# Design review: a nanobody against a Planctomycetota acylphosphatase

The nanobody covered an exposed helix of this acylphosphatase and the strands beside it, a surface where acidic side chains lay next to a small hydrophobic patch flanked by arginines. Every structure and binding outcome described here was computed, and none was measured.

Target sequence: MERRRVLYAGRVQGVGFRYTAERLAGAYPISGYVKNLADGRVELEAQGMGSDLDAFVDRLGLEMGGKIASATRSDLPVREGESGFEIRY

Starting nanobody: QLQLVESGGGLVQAGGSLRLSCTASGFSLRYGWFRQGPGKEREFVASILVNINYKYYADSVKGRFTISRDNAKNTLYLQMNSLKSEDTAVYYCAAKELPRPVRITDPEAYDYWGKGTRVTVSS

Co-folded model of the target and the binder:
Amino acid sequence: MERRRVLYAGRVQGVGFRYTAERLAGAYPISGYVKNLADGRVELEAQGMGSDLDAFVDRLGLEMGGKIASATRSDLPVREGESGFEIRY
Amino acid sequence: QLQLVESGGGLVQAGGSLRLSCTASGFSLRYGWFRQGPGKEREFVASILVNINYKYYADSVKGRFTISRDNAKNTLYLQMNSLKSEDTAVYYCAAKELPRPVRITDPEAYDYWGKGTRVTVSS
């Protein structure tokens, strides 16, 4: 069980990024959120087994790669009691 | 079938630097570097998710090694600084074509492999 933050930069707001992330997250046993940041980036936090998180990140990169210029990962403490993956505003 | 060819290996003194190259015959989703020391299992070094420049490193090389890619040349690099005797190994380039639920640090996550380039770090 791991928790990761990924900050996505590029043409990532207003292009269906958060909707795509939520849809793809539904295929994996992961929890977390995706949110637009005021600086134009998208913040994604995801929690689950490392193998599922790696597949999710690869899948999202495959589907949205044309919009993403770069992504930066950081590791976070696991949150207890979190379920589901949601869009935050 | 994707082909991967490594180069740049050699003999170097501890504290020194080397840059490894890996030329790919086509596109892949994710590339990685692995290494295998004498009598050891193949271990993860670094990876890059190419189209979004997303990098990850093993703790043992973090801060000393840098993975990068030249998209125009279809070439993956591993810059190795502050080399230690423990870095002695055959270094392999690997590529992952499709997402699947296997950790990117696991050799089984990767579909294509080069034949390796030898790095020897002398004390």

Residues are numbered sequentially along each chain, without an antibody numbering scheme.

In the starting model, binder R30 and K96 formed salt bridges with target D58, while binder L29, L49 and P99 lay against the same helix. Binder I52, Y54 and Y56 reached the strands, and binder R103 and I104 sat near the start of the helix. A script chose the mutations, applying each step to the best design so far.

## Step 1: Y54S/Y56D

Y54S/Y56D was predicted to diminish binding sharply compared with the starting design. Binder Y54 had rested on target V57, A71 and R73, and binder Y56 on that same arginine. The variant could not be placed reliably, perhaps because two short polar side chains could not replace the broad packing surfaces of the rings.

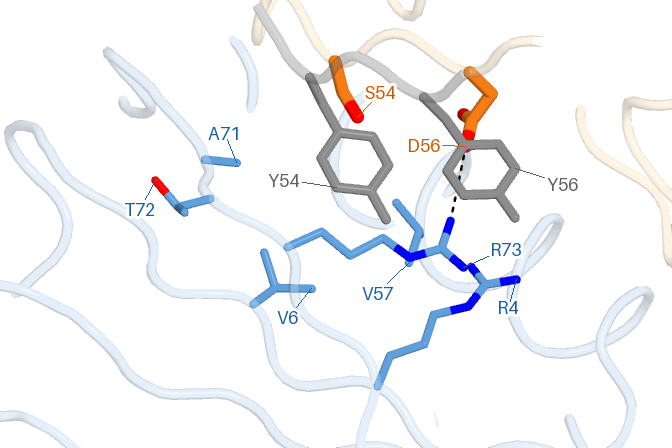
Y54S/Y56D near target V57, A71 and R73, with old side chains in gray, new ones in orange and target residues in blue. Dashes in these pictures mark polar contacts in a single prediction; a bond that most other predictions lack is treated as absent in the text.

## Step 2: Y56E/I104H

The Y56E/I104H pair was predicted to destabilize the complex. Binder E56 kept the tyrosine's contact with target R73 and formed salt bridges to target R4 and R73. Target D54 gained a hydrogen bond from binder H104 and a salt bridge from binder R103. These additions did not pay off, possibly because the glutamate also sat near the negative charge of target D54.

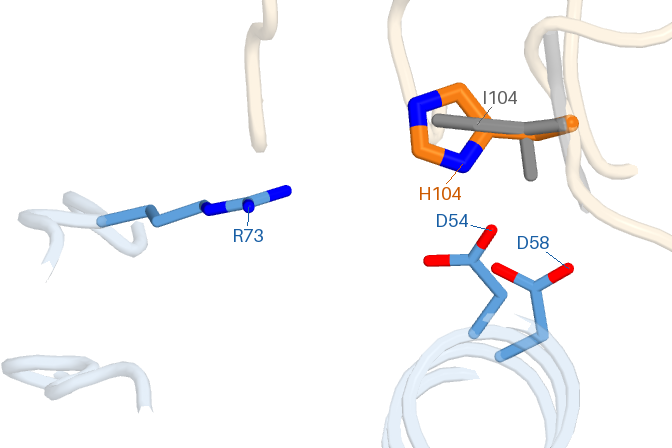
I104H beside target D54, D58 and R73.

## Step 3: R30K/L49N

A large drop in predicted binding followed R30K/L49N. Binder R30 had paired with target D58, and binder L49 had covered target V57 and D58. No dependable arrangement emerged afterwards. Lysine keeps the charge but lacks arginine's forked hydrogen-bonding group, and asparagine makes a hydrophobic contact polar, so either could have contributed.

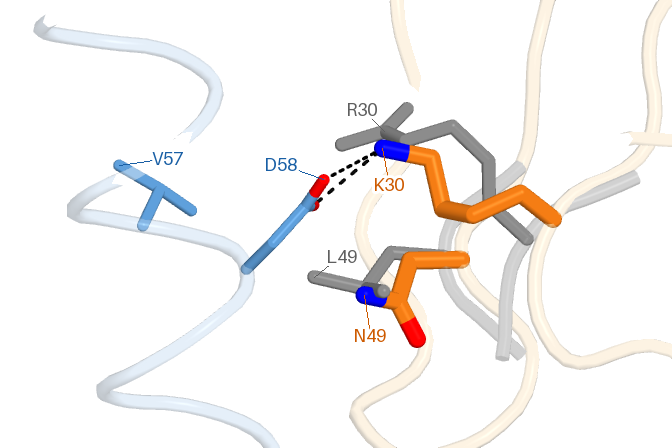
R30K/L49N with target V57 and D58.

## Step 4: L49H/Y56Q

L49H/Y56Q was predicted to destabilize the complex severely, and the nanobody's position became uncertain. Polar side chains replaced both the leucine over target V57 and D58 and the tyrosine against target R73, which plausibly weakened packing on helix and strand together.

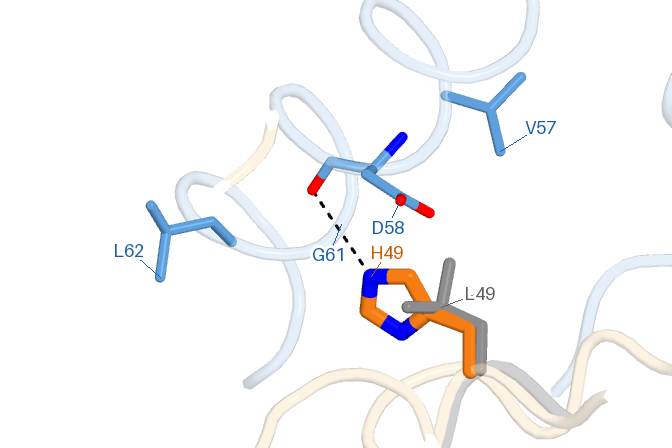
L49H facing target V57, D58, G61 and L62.

## Step 5: L49K/V102T

With L49K/V102T, binding was predicted to diminish greatly. Binder V102 had only grazed target S51 and D54, making the better-packed binder L49 the likelier source of the loss. Lysine might have paired with target D58, but would also have brought charge against hydrophobic target V57. The model was too uncertain to show either.

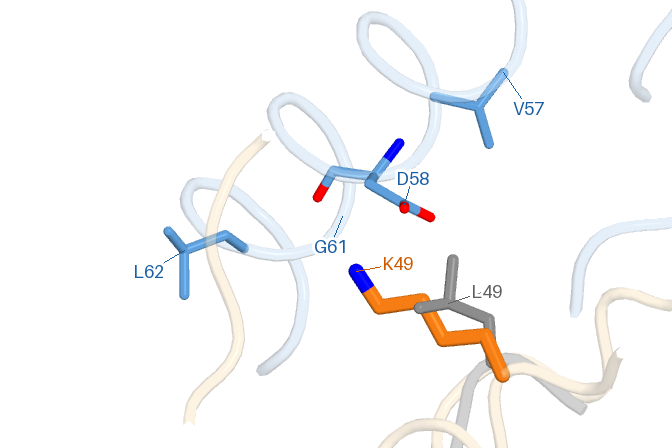
L49K alongside target V57, D58, G61 and L62.

## Step 6: Y54E/K96N

Y54E/K96N left the predicted complex far less stable, with no trustworthy geometry. It removed the ring over target V57, A71 and R73 along with one salt bridge to target D58. Both mutations also made the binder more negative, probably a poor match for the acidic helix.

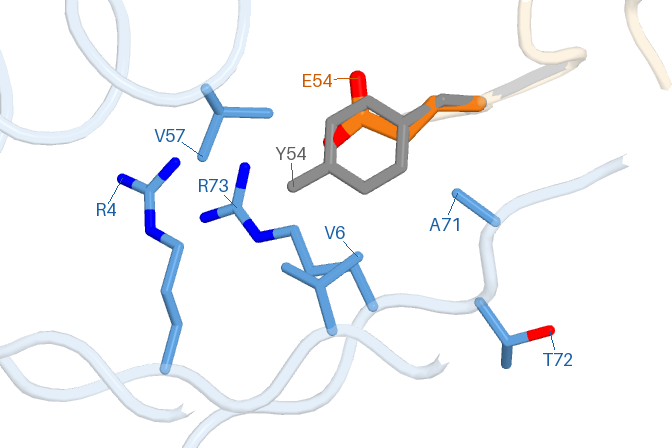
Y54E among target V6, V57, A71 and R73.

## Step 7: R30Q/I52D

Predicted binding fell steeply with R30Q/I52D, and no clear binding mode remained. Glutamine gave up the charge that had paired with target D58. Binder I52 had nestled against target G61 and I68 while its backbone hydrogen-bonded to that of target A71. Aspartate would probably be costly to shield from water there.

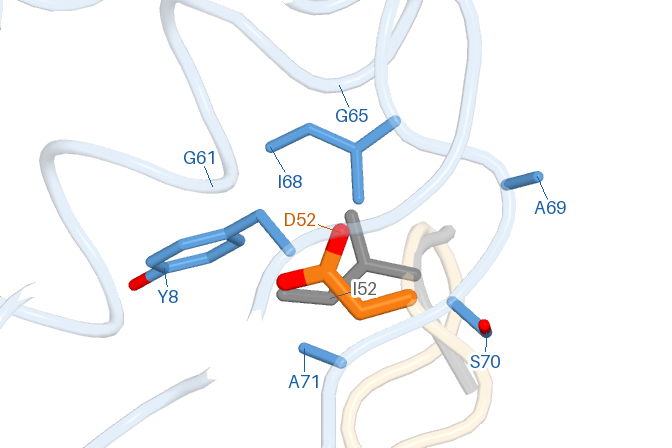
I52D, overlaid on the earlier design's pose, near target G61, I68 and A71.

## Step 8: Y54D/P99W

Y54D/P99W was predicted to destabilize the complex greatly. Binder P99 had fitted against target D58, R59 and L62, where tryptophan would add bulk and release proline's restraint on the loop. Binder Y54 again lost the ring that had covered target V57, A71 and R73. The new contacts were unresolved, and the two effects could not be separated.

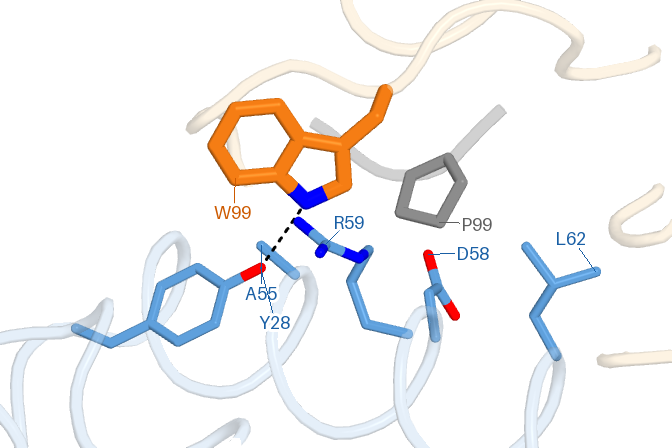
P99W next to target D58, R59 and L62.

## Step 9: L49I/P101R

L49I/P101R was predicted to boost binding and replaced the starting sequence as the best design so far. Binder P101 had only skimmed target S51, D52 and A55. Arginine formed a salt bridge with target D52, lay against target Y28 and hydrogen-bonded to the backbone of target A27.

Binder I49 stayed on target D58 but lost the leucine's contact with target V57 in this model. Elsewhere, binder N53 met target S70, and binder N51 lost its hydrogen bond to the backbone of target G61. The arginine's reach offered a plausible explanation for the gain, although neither mutation was tested alone.

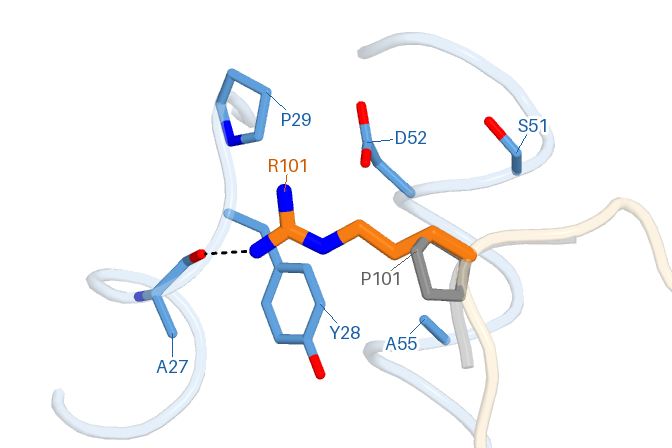
P101R with target A27, Y28 and D52.

## Step 10: Y56P/K96S

Added to L49I/P101R, Y56P/K96S was predicted to diminish binding drastically, leaving the interface undefined. Serine could not preserve the salt bridge from binder K96 to target D58. Proline removed the ring beside target R73 and may also have distorted the binder's backbone.

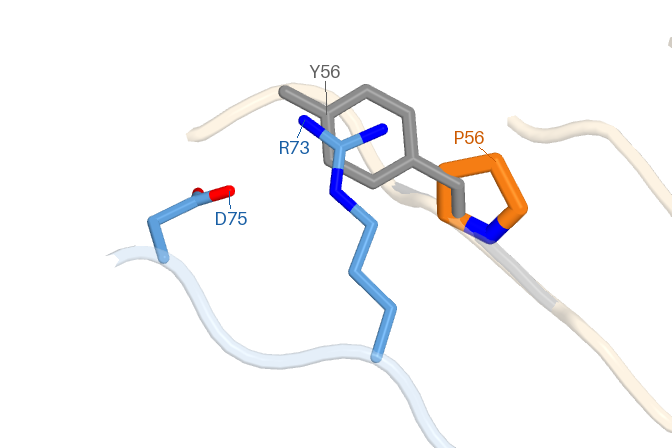
Y56P, superimposed on the earlier design's pose, beside target R73 and D75.

## Step 11: R101K/R103W

The complex was predicted to be strongly destabilized by R101K/R103W. Binder R103 had bridged to target E2 and leaned on target G50 and S51, and tryptophan could not supply its charge. Lysine at binder position 101 may not have matched arginine's combined contacts with target A27, Y28 and D52. No reliable structure was available to check this.

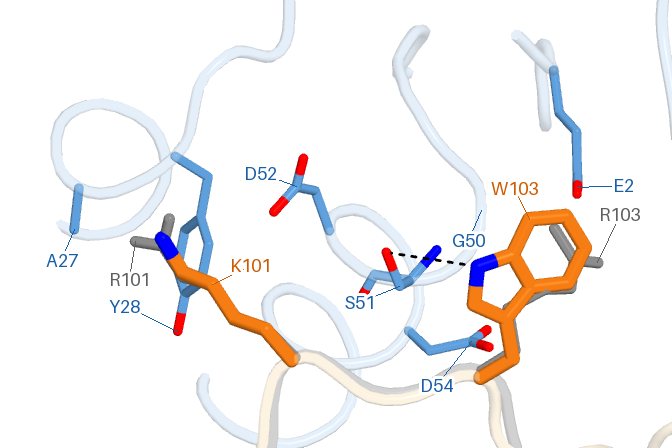
R101K/R103W near target E2, Y28, S51 and D52.

## Step 12: Y54W/K96Y

Y54W/K96Y was predicted to diminish binding by a wide margin, and the nanobody found no convincing placement. In the best design so far, binder Y54 touched target V6 as well as V57, A71 and R73. Tryptophan may have been too large for that site, but losing the salt bridge from binder K96 to target D58 could equally have been responsible.

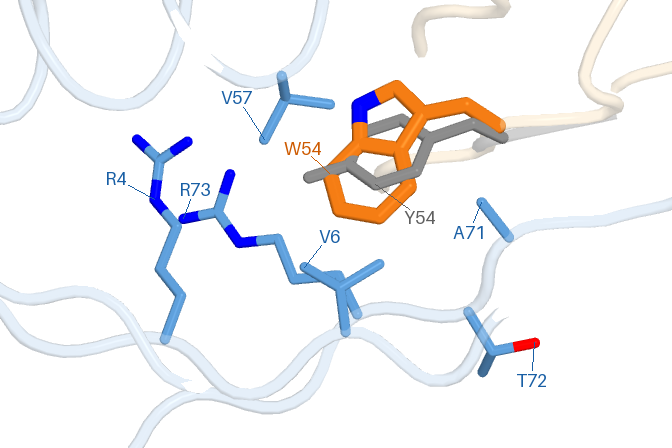
Y54W amid target V6, V57, A71 and R73.

## Step 13: N51G/R103G

N51G/R103G gave a much less stable predicted complex of uncertain orientation. Binder N51 had made only glancing contact with target G61, G65 and I68, whereas binder R103 had engaged target E2, G50 and S51. Besides removing those side chains, two glycines may have made the binding loops too flexible.

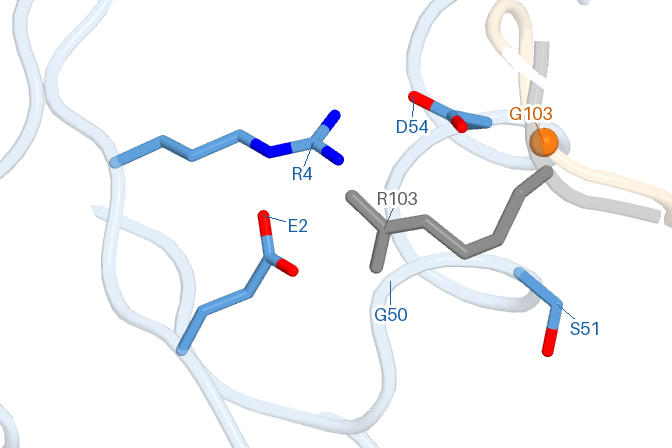
R103G, placed on the earlier design's pose, with target E2, G50 and S51.

## Step 14: R30H/P99M

R30H/P99M was predicted to diminish binding heavily, although its contacts could still be read. Binder H30 offered target D58 a hydrogen bond in place of a salt bridge. Binder M99 kept only target R59 of proline's partners, and binder L29 came away from target D58 and L62.

New contacts from binder N51 and I52 to target G61, and from binder L98 to target D58, did not compensate. This suggested that the original charge pairing and packing along the helix were hard to replace.

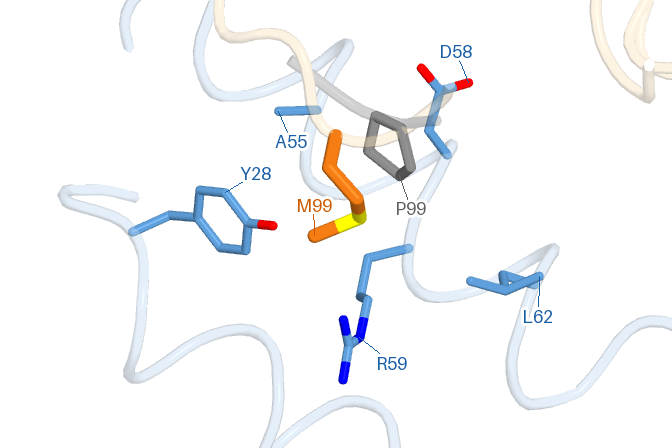
P99M alongside target D58, R59 and L62.

## Step 15: N51L/K55I

N51L/K55I was predicted to stabilize the complex, and both mutations joined L49I/P101R in the best design so far. Binder L51 brushed target G65 and I68, much as asparagine had, while binder position 55 had no consistent target contact before or after. Binder I52 gained packing against target A71. A subtle settling of the loop was possible, but the contacts explained little of the gain.

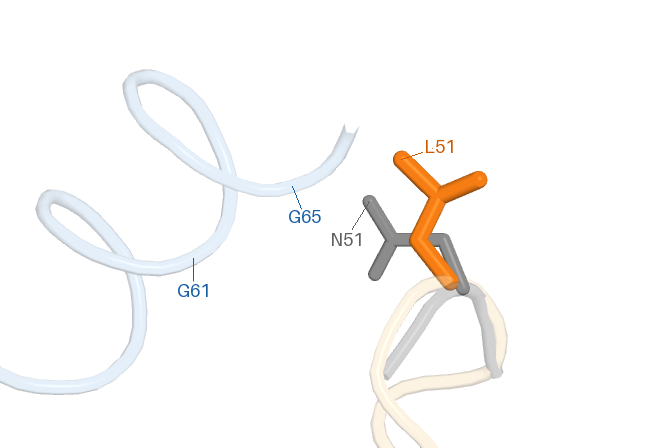
N51L near target G61 and G65.

## Step 16: R30V/R101W

Binding was predicted to diminish sharply with R30V/R101W, and the model gave no credible docking. The two binder arginines had formed salt bridges with target D58 and D52, respectively. Hydrophobic replacements could preserve neither, which probably left the acidic helix poorly complemented.

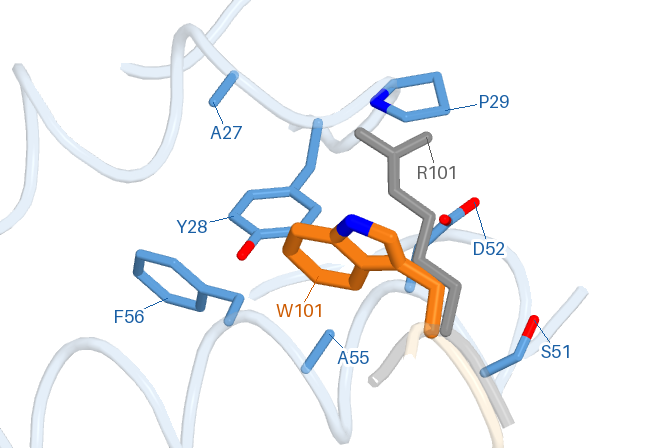
R101W, laid over the earlier design's pose, beside target A27, Y28 and D52.

## Step 17: R30N/P99R

R30N/P99R was predicted to destabilize the complex severely, with no settled position for the nanobody. An arginine at binder position 99 did not make up for removing the one paired with target D58. It may have been repelled by target R59, or simply lacked proline's compact fit against target D58, R59 and L62.

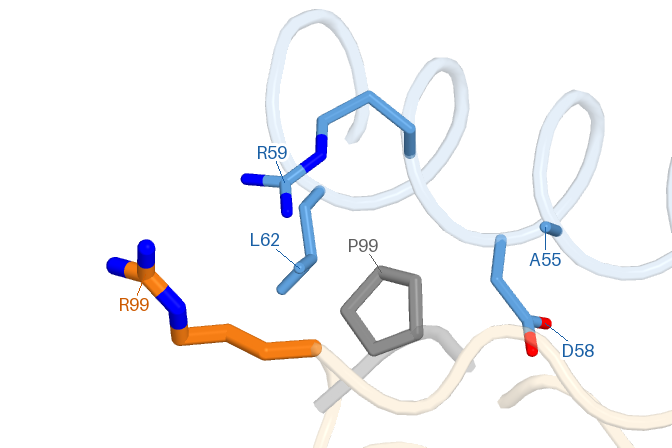
P99R, overlaid on the earlier design's pose, facing target D58, R59 and L62.

## Step 18: S28A/I104S

S28A/I104S was predicted to boost binding, and both mutations were carried forward. Binder S104 kept the backbone hydrogen bond to target D54 and exchanged isoleucine's packing for a side-chain hydrogen bond to the same aspartate. A small hydroxyl group suits an exposed carboxylate. Binder position 28 made no lasting target contact in either form, though an indirect contribution remained possible.

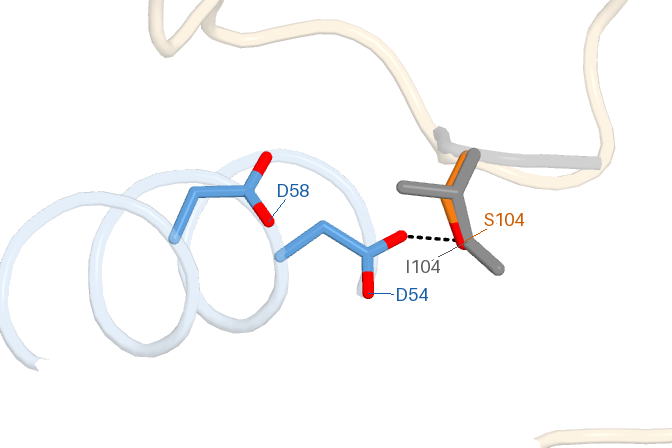
I104S with target D54 and D58.

## Step 19: V102A/S104A

V102A/S104A left predicted binding essentially unchanged and was not adopted. Binder A102 grazed target S51 and D54 as valine had, and binder L51 lost its light packing on target G65. Binder A104 retained only the backbone hydrogen bond to target D54. The serine hydroxyl therefore seemed dispensable, and small size may have mattered more.

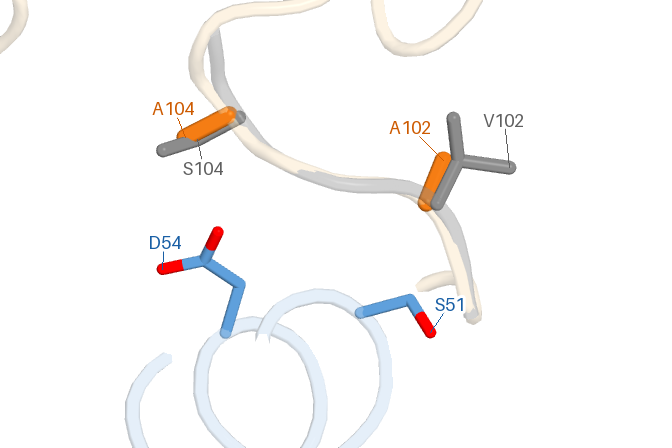
V102A/S104A beside target S51 and D54.

## The design carrying S28A/L49I/N51L/K55I/P101R/I104S

The overall best design came from step 18. Its mutations together were predicted to boost binding greatly over the start, and its interface was modelled with confidence.

Final sequence: QLQLVESGGGLVQAGGSLRLSCTASGFALRYGWFRQGPGKEREFVASIIVLINYIYYADSVKGRFTISRDNAKNTLYLQMNSLKSEDTAVYYCAAKELPRRVRSTDPEAYDYWGKGTRVTVSS

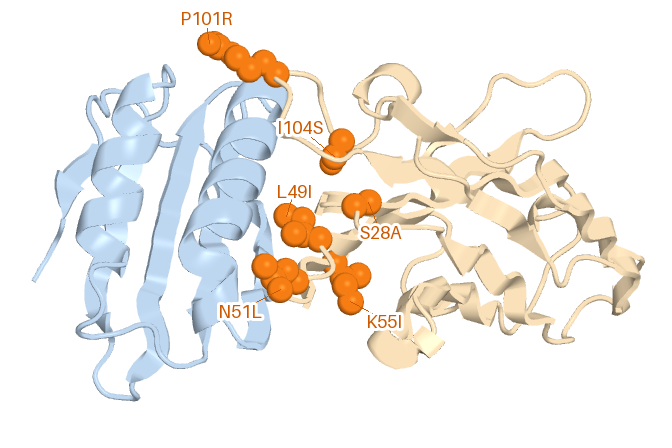
The whole final complex, with the target in pale blue, the binder in pale orange and side chains that differ from the start as orange spheres.

## What the predictions favored

Along the acidic surface, the predictions favored positive side chains: binder R30 and K96 at target D58, binder R101 at target D52, and binder R103 at target E2. They also favored nonpolar packing nearby, with binder L29 and P99 against target L62, and an aliphatic residue at binder position 49, where isoleucine covered target V57 and D58 in the final model.

Toward the strands, the preferred designs kept hydrophobic binder I52, with its backbone bond to target A71, and the rings of binder Y54 and Y56 against target R73. At binder position 104, serine or alanine served, each with a backbone hydrogen bond to target D54.

The predictions argued against replacing the salt-bridging residues or either tyrosine, putting polar side chains at binder positions 49 or 52, and exchanging binder P99 for something larger. Because mutations always came in pairs, each single-position preference was an inference. Extra polar contacts alone were not enough: predicted gains came from designs that kept the central charge pairs and aromatic packing while changing the residues around them.